A binder for this site on the Bet v I/Major latex protein domain-containing protein from Amygdaloideae faces mixed chemistry. Nonpolar side chains lie among charged groups and loops with exposed backbone, so burying the former must be balanced against stripping water from the latter.

Target sequence: MAIGQVLHELEVNVSASQAWDLYGSLELAKLVEQALPNLIDKVELIQGDGGVGTILKVTFASGSGVHKEKFTKVDHEKRVKEVEVIEGGLVELGLSLYRVRFEIIEKVEADYSSCCCIIKTTIEFDVKEDAAPNTSSLVSIDPFKNIAEVAKTHLLNKQSLPLPRPS

Starting minibinder, 85 residues: GPPVRGVETPENRERYERLLRRVEELQREVRELARRIKRVNPKIRPGFSLPESFSSLEEAEREVEFLERVVEVLRFKLERLRREQ

In silico complex, binder last:
Amino acid sequence: MAIGQVLHELEVNVSASQAWDLYGSLELAKLVEQALPNLIDKVELIQGDGGVGTILKVTFASGSGVHKEKFTKVDHEKRVKEVEVIEGGLVELGLSLYRVRFEIIEKVEADYSSCCCIIKTTIEFDVKEDAAPNTSSLVSIDPFKNIAEVAKTHLLNKQSLPLPRPS
Amino acid sequence: GPPVRGVETPENRERYERLLRRVEELQREVRELARRIKRVNPKIRPGFSLPESFSSLEEAEREVEFLERVVEVLRFKLERLRREQ
């Protein structure tokens, strides 16, 4: 049994801690609901508070489809979150596994600055034996590229707010 | 309206409009196939985004390609369900 994988990385000029405040909490879901209405109509918290065991119900744009996803890992030390689709969505079309891993990687540059991070998104999936031959082609990283770009813009705007700097 | 990247020329604007019509056609087919699949097995509940607008010509192109793949998978699923009855 082979697990398929697709991934995307985006460098953002914000700290890993700032990016993790977004990705490692329920704030990412709120941002996506607000900023990407052409992908997501609504996100509902079914259970949990953003930790392991949290279940979200996602209603896709155009109102016809839904899935439920469960947070199966939230590691604040390593800045890793894993989310699995447990009902509906692509798992009804022949996938036996659909798991998204978000990783925030601190980037230490050779110029002695550590003001950057990498947002890494990985989809791990597996296809049932009786699925259509092209089922794996339904797995696309593109929605998560869009999410990462929206997240980048949000994080950069938040960083540049006119707040007093400590001195 | 909202700016769409890649449609600055009349040719690309016309292509974008054709892609939107194609997306609408494919979405109708996806909904019909899903309905027929549910009629055979009500426990099957496919779900995925069916956007009606895009931020670029390239996004619309990728959506058409995605929807064509979805139609292929749904047709395969429906055929298998009917053969197993």
């Amino acid at each position: 049994m082979a697990i398929g994988q697709v991934l995307h990385e985006l460098e953002v000029n914000v700290s890993a801690s700032q990016a993790w405040d977004l990705y490692g909490s329920l704030e990412l879901a709120k941002l996506v609901e607000q900023a990407l209405p052409n992908l997501i109509d609504k996100v509902e918290l079914i259970q949990g508070d953003g930790g392991v065991g949290t279940i979200l119900k996602v209603t896709f744009a155009s109102g016809s489809g839904v899935h439920k996803e469960k947070f199966t890992k939230v590691d604040h030390e390593k800045r890793v979150k894993e989310v699995e689709v447990i009902e509906g969505g692509l798992v009804e079309l022949g996938l036996s596994l659909y798991r998204v891993r978000f990783e925030i990687i601190e980037k230490v540059e050779a110029d002695y600055s550590s003001c950057c991070c990498i947002i890494k998104t990985t989809i791990e999936f597996d296809v049932k034996e009786d699925a259509a031959p092209n089922t794996s082609s339904l797995v696309s990283i593109d929605p998560f590229k869009n999410i990462a770009e929206v997240a980048k813009t949000h994080l950069l705007n938040k960083q540049s707010l006119p707040l007093p700097r400590p001195s | 309206g909202p700016p769409v990247r890649g449609v600055e020329t009349p040719e690309n604007r016309e292509r974008y409009e054709r892609l939107l019509r194609r997306v609408e056609e494919l979405q109708r087919e996806v909904r019909e196939l899903a309905r027929r699949i549910k009629r055979v097995n009500p426990k099957i509940r496919p779900g995925f985004s069916l956007p009606e607008s895009f931020s670029s010509l390239e996004e619309a192109e990728r959506e058409v390609e995605f929807l064509e793949r979805v139609v292929e998978v749904l047709r395969f699923k429906l055929e298998r369900l009917r053969r197993e009855q």

The binder meets the target mainly through a loop and its second helix. Each trial mutates the parent sequence, meaning the best design so far. All structures and binding changes here are computed predictions, not measurements.

## Trial 1: E52A

Binder Glu52, in the loop, only grazes target Ser62. Upon E52A, the complex is predicted to form about as readily, and the parent sequence stays. Alanine makes no lasting contact, which suggests that the glutamate contributes little.

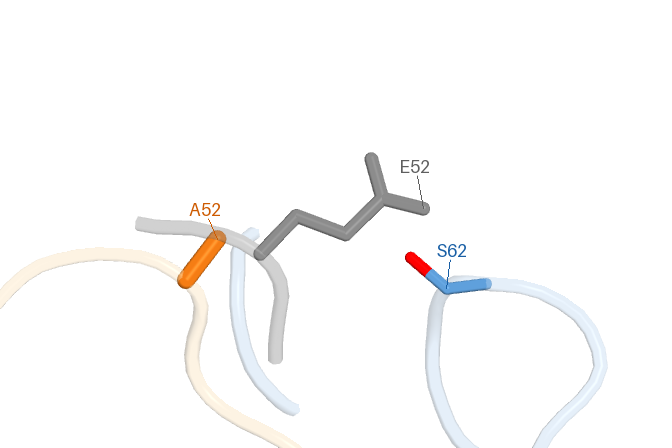
E52A beside target Ser62, with the old side chain gray, the new one orange and target residues blue. These views use one predicted model apiece and draw its polar contacts as dashes; the text follows the consensus of the predictions, so the two can differ.

## Trial 2: R31S/S49I

Binder Arg31, in the first helix, brushes target Ser62, while loop residue Ser49 rests on target Leu39 and hydrogen-bonds to its backbone. The modelled interface for R31S/S49I is likely equal to that of the parent sequence, and neither mutation is kept. Ser31 has no stable partner, and Ile49 meets target Leu39, Phe60 and Pro143. The added nonpolar contact may be offset by the lost hydrogen bond or by R31S.

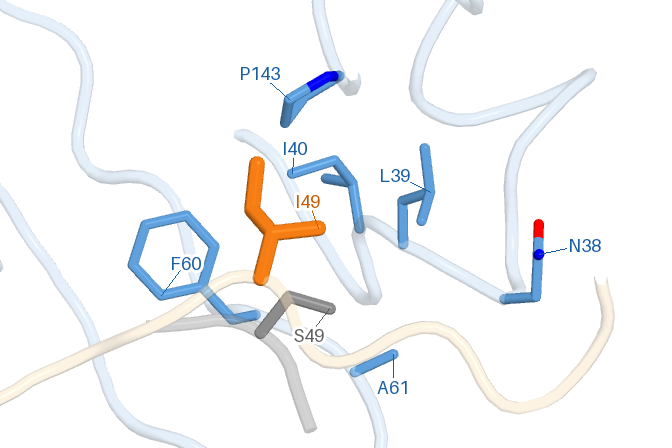
S49I with target Leu39, Ile40, Phe60 and Pro143.

## Trial 3: E59S

Binder Glu59, in the second helix, lies just within reach of target Asn146. In this model, E59S appears to leave the binder worse at binding, so it is dropped. The variant cannot be placed reliably on the target, and the faint original contact does not explain the loss.

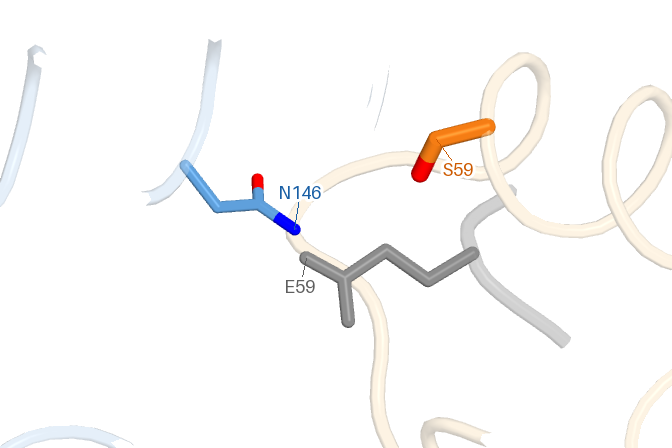
E59S near target Asn146.

## Trial 4: R45M

Arg45 in the binder loop forms a salt bridge with target Glu87. R45M makes predicted binding essentially no different and is not retained. Met45 makes a backbone hydrogen bond with target Gly89, while binder Val73 loses target Ala132. The salt bridge seems dispensable.

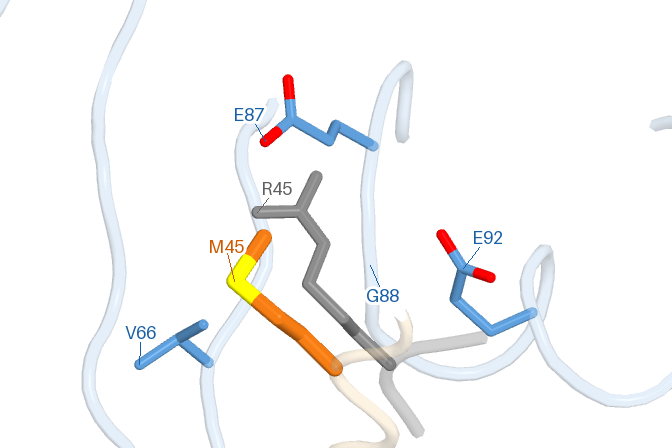
R45M with target Val66, Glu87, Gly88 and Glu92.

## Trial 5: G47N/F48P

In the binder loop, Gly47 skims target Phe60, Gly65, Val66, Gly89 and Leu90, and Phe48 lies against target Leu93. If G47N/F48P goes ahead, the parent sequence is expected to be roughly matched, so it stays. Asn47 meets target Gly65 and hydrogen-bonds to the Val66 backbone, and Pro48 still touches Leu93. Binder Pro46 and Ser49 lose their packing, perhaps cancelling any gain.

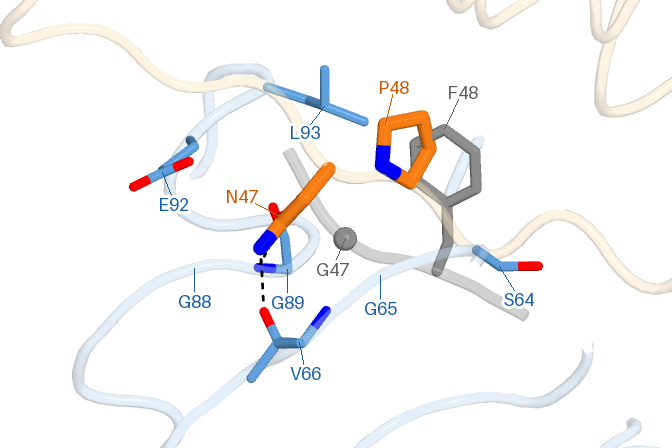
G47N/F48P with target Gly65, Val66, Gly89 and Leu93.

## Trial 6: V73I

Val73, in the binder's second helix, nestles against target Ala132, Asn134 and Leu138. Should V73I be adopted, the target is predicted to be held more weakly, so valine remains. No dependable bound arrangement emerges. The space may be too snug for an extra carbon, though no contacts confirm this.

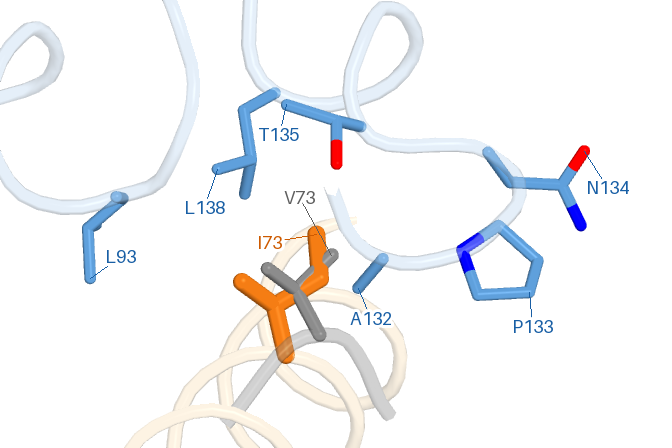
V73I among target Ala132, Asn134, Thr135 and Leu138.

## Trial 7: E52T/F66R

Binder Glu52 grazes target Ser62, and Phe66, in the second helix, leans on target Leu138. Upon E52T/F66R, the complex is predicted to form more readily, and both mutations enter the parent sequence. Thr52 lightly touches target Asn38, and Arg66 skims target Ser137, Leu138 and Ser140. Binder Ser53 gains a hydrogen bond to Asn38, although binder Glu59 nears the like charge of target Asp142. The new bond may help, and arginine may suit the serine-lined edge, but neither mutation can be credited alone.

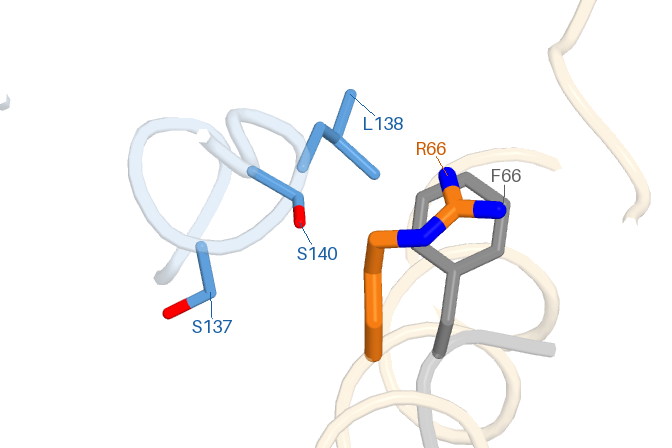
F66R with target Ser137, Leu138 and Ser140.

## Trial 8: R69A

Arg69, in the binder's second helix, lies across target Asn134 and Ser137. The modelled interface for R69A is likely better than that of the parent sequence, and the mutation is carried forward. Ala69 retains only the Ser137 contact. Alanine favors helices and may fit here without the cost of immobilizing a long, charged side chain.

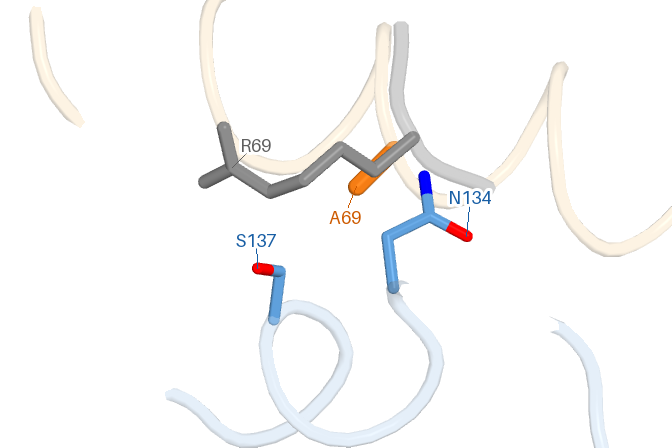
R69A with target Asn134 and Ser137.

## Trial 9: R31Q

Binder Arg31 makes glancing contact with target Ser62 and Ser64. In this model, R31Q appears to leave binding no better or worse, and it is set aside. Gln31 hydrogen-bonds to the Ser62 backbone, but such a peripheral bond may merely replace one to water.

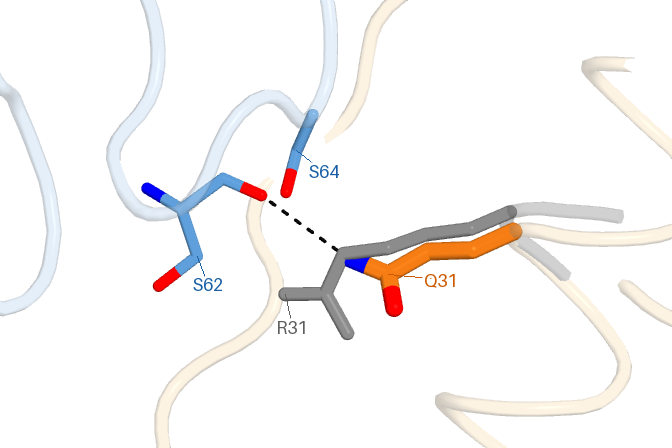
R31Q with target Ser62 and Ser64.

## Trial 10: I44Y/L50H

In the binder loop, Ile44 just reaches target Glu92 and Leu50 rests on target Ser64. I44Y/L50H makes predicted binding weaker and is discarded. Tyr44 lies against target Glu92 and Leu93, His50 adds a hydrogen bond to Ser64, and binder Arg66 settles on target Leu138. These gains do not explain the loss. Partly burying more polar groups may carry a cost at either position.

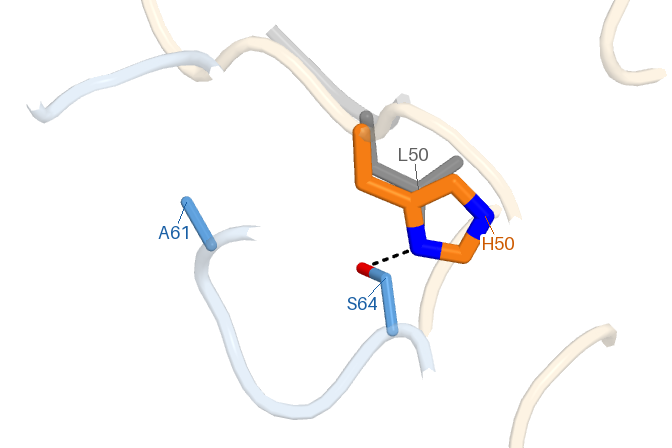
L50H with target Ala61 and Ser64.

## Trial 11: F76I

Phe76, in the binder's second helix, covers target Ala131, Ala132 and Pro133. If F76I goes ahead, it is expected to about match the parent sequence, which is retained. Ile76 reaches only Ala132. Binder Val73 loses target Asn134 and binder Arg80 its salt bridge with target Asp130, while Arg66 gains target Leu138. This end of the interface seems tolerant of a smaller nonpolar residue.

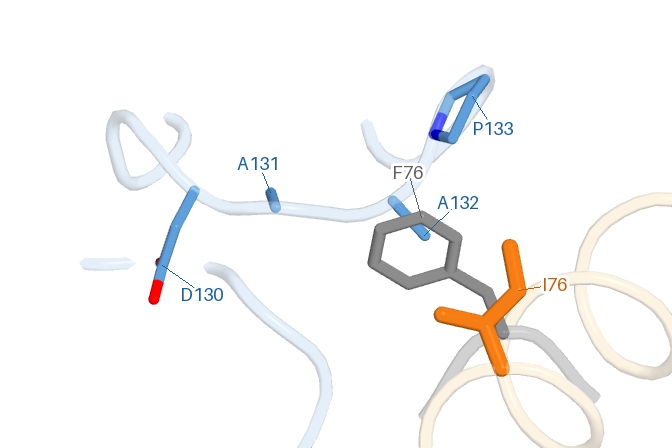
F76I with target Asp130, Ala131, Ala132 and Pro133.

## Trial 12: S49M

Binder Ser49 now simply rests against target Leu39. Should S49M be adopted, the target is predicted to be held more tightly, so it joins the parent sequence. Met49 reaches target Ile40, Phe60, Pro143 and Phe144, and binder Pro51 picks up Leu39. Flexible, unbranched methionine probably fills this hydrophobic pocket better than serine. It may also fit better than isoleucine, though that was tested only alongside R31S.

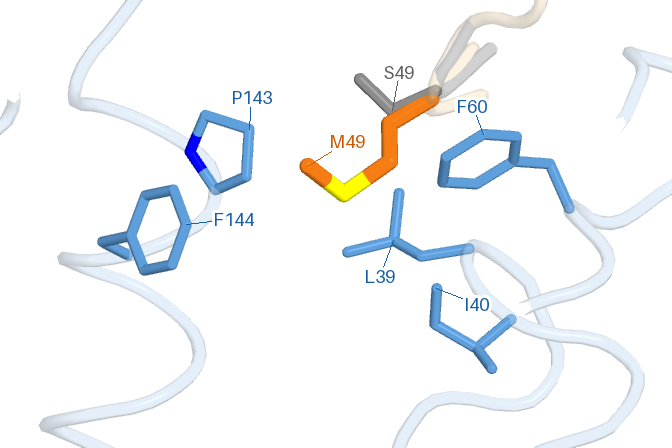
S49M among target Leu39, Ile40, Phe60, Pro143 and Phe144.

## Trial 13: G47L

Binder Gly47 lightly touches target Phe60, Ser64 through Val66, Gly89 and Leu90. Upon G47L, the complex is predicted to form far less readily, and glycine stays. Leu47 presses on target Gly65, Val66 and Gly89. Despite some new contacts elsewhere, binder Arg45 loses its backbone hydrogen bond with Gly89, Met49 shifts from target Ile40 to Leu39, and Pro51 loses Leu39. The added bulk probably pushes the loop out of place.

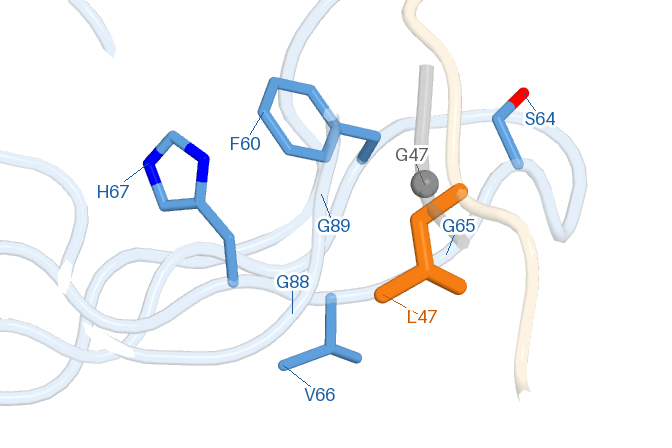
G47L with target Phe60, Gly65, Val66 and Gly89.

## Trial 14: L50R

Binder Leu50 sits against target Ser64. The modelled interface for L50R is likely worse than that of the parent sequence, so leucine remains. Arg50 keeps that contact and adds a hydrogen bond to Ser64, while the second helix gains contacts with target Glu92, Leu93 and Leu138. As with histidine here, a new bond accompanies a poorer result, perhaps because it does not repay the loss of water around a polar group.

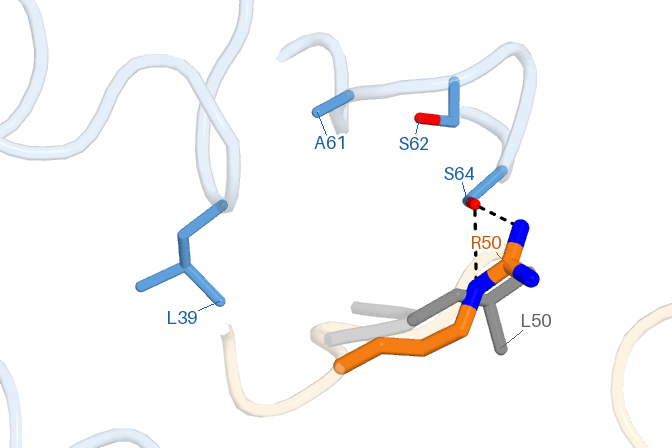
L50R with target Leu39, Ala61, Ser62 and Ser64.

## Trial 15: R45N/G47K

Binder Arg45 shares a backbone hydrogen bond with target Gly89, and Gly47 skims both Gly89 and the target strand around Gly65. In this model, R45N/G47K appears to leave the binder far worse at binding, and the pair is rejected. Asn45 loses the bond and only grazes target Glu92, while Lys47 lies on target Ser64 and Gly65. Binder Phe48 gains a backbone hydrogen bond to Ser64, but Met49 loses target Ile40. The resemblance to G47L suggests crowding at position 47, although R45N may contribute.

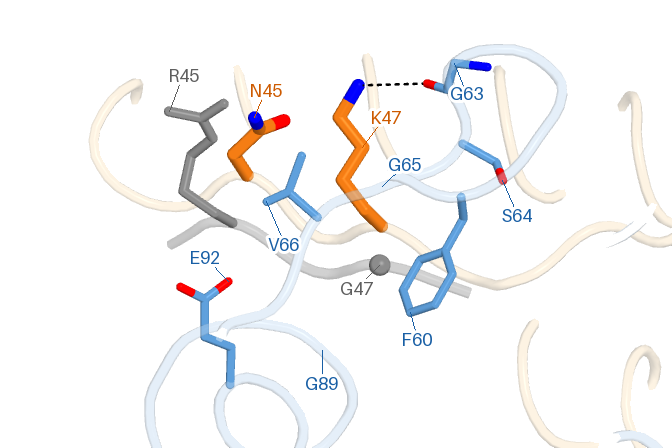
R45N/G47K with target Ser64, Gly65, Gly89 and Glu92.

## Trial 16: K77F

Lys77, in the binder's second helix, scarcely reaches target Glu92. K77F makes computed binding about the same and is not kept. Phe77 meets target Leu93, and polar contacts reshuffle: binder Glu59 gains a salt bridge with target Lys145, for instance, while binder Arg62 loses one with target Asp142. Gains and losses plausibly balance.

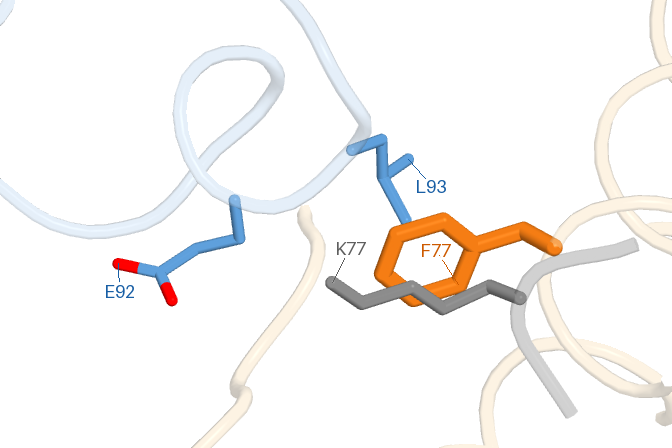
K77F with target Glu92 and Leu93.

## Trial 17: S53H

Ser53 in the binder loop now only brushes target Asn38. If S53H goes ahead, the parent sequence is expected to be roughly equalled, so serine stays. His53 touches Asn38 just as lightly, suggesting that the larger side chain finds nothing more to engage.

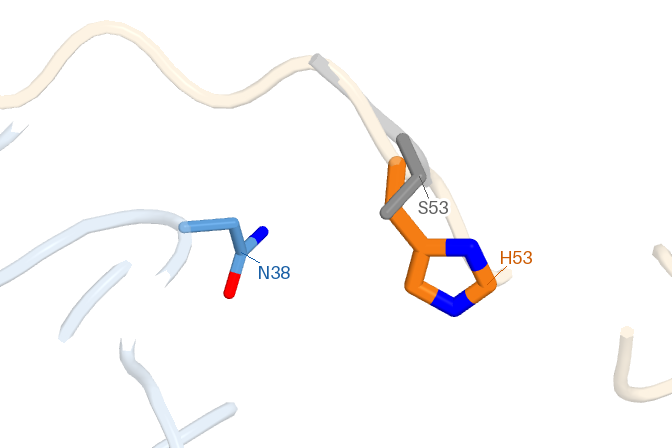
S53H near target Asn38.

## Trial 18: P51L

Pro51 in the binder loop rests on target Leu39. Should P51L be adopted, the target is predicted to be held more tightly, and the mutation is kept. Leu51 lies against target Asp142 and Pro143, binder Met49 adds Leu39, and the Arg45 backbone hydrogen-bonds to target Glu92. Leucine's reach and freer backbone may seat the loop better, outweighing the second helix's lost contacts with target Ala131 and, at binder Glu72, Asn134.

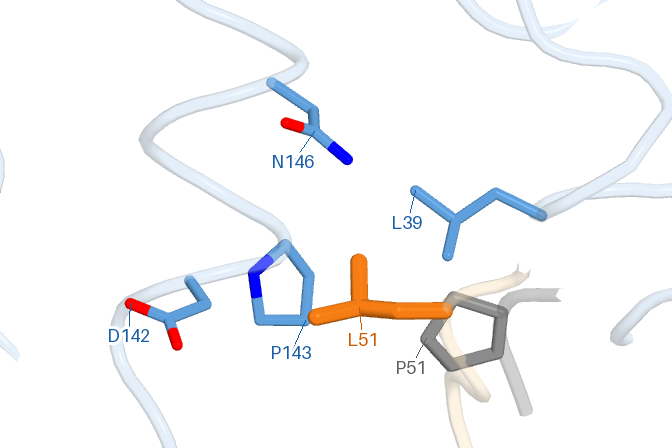
P51L with target Leu39, Asp142, Pro143 and Asn146.

## The resulting design

The best design overall carries S49M/P51L/E52T/F66R/R69A. It is predicted to bind far better than the start, and its interface is modelled with confidence.

Final sequence: GPPVRGVETPENRERYERLLRRVEELQREVRELARRIKRVNPKIRPGFMLLTSFSSLEEAEREVERLEAVVEVLRFKLERLRREQ

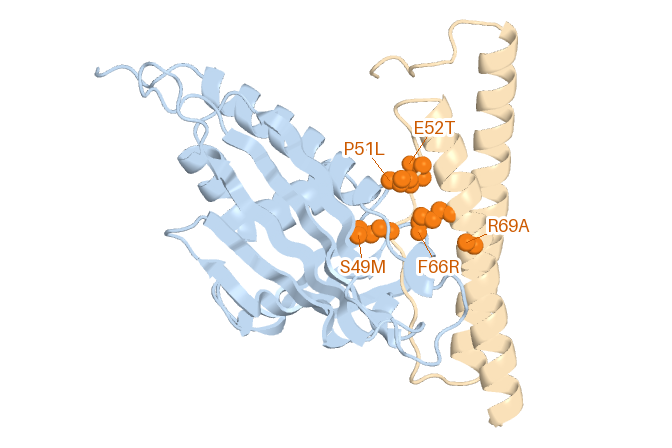
The final complex, with the target pale blue, the binder pale orange and side chains that differ from the start as orange spheres.

## What this target wants

The predictions favor a closely seated binder loop. Arg45 and Gly47 make backbone hydrogen bonds with target Gly89, as Phe48 does with target Ser64, while Pro46 and Phe48 cover target Leu93. Position 49 favors a long, flexible nonpolar side chain for the target's Phe60 and Phe144 pocket, and leucine suits positions 50 and 51. Glycine is the safest choice at 47: asparagine is tolerated alongside F48P, but the variants carrying leucine or lysine fare far worse.

On the second helix, the predictions favor alanine over arginine at 69 and valine over isoleucine at 73, which joins Val70 against target Leu138. Arg66, favored together with Thr52, ends up hydrogen-bonding to the backbone of target Ser137 and Leu138. Position 76 accepts phenylalanine or isoleucine.

The predictions argue against serine at 59, arginine at 50 and the I44Y/L50H pair, and show little benefit from the mutations tried at 31, 53 and 77. An extra hydrogen bond alone is a poor guide to predicted binding here. The favored binder fills the hydrophobic pocket while keeping its loop backbone close to the target.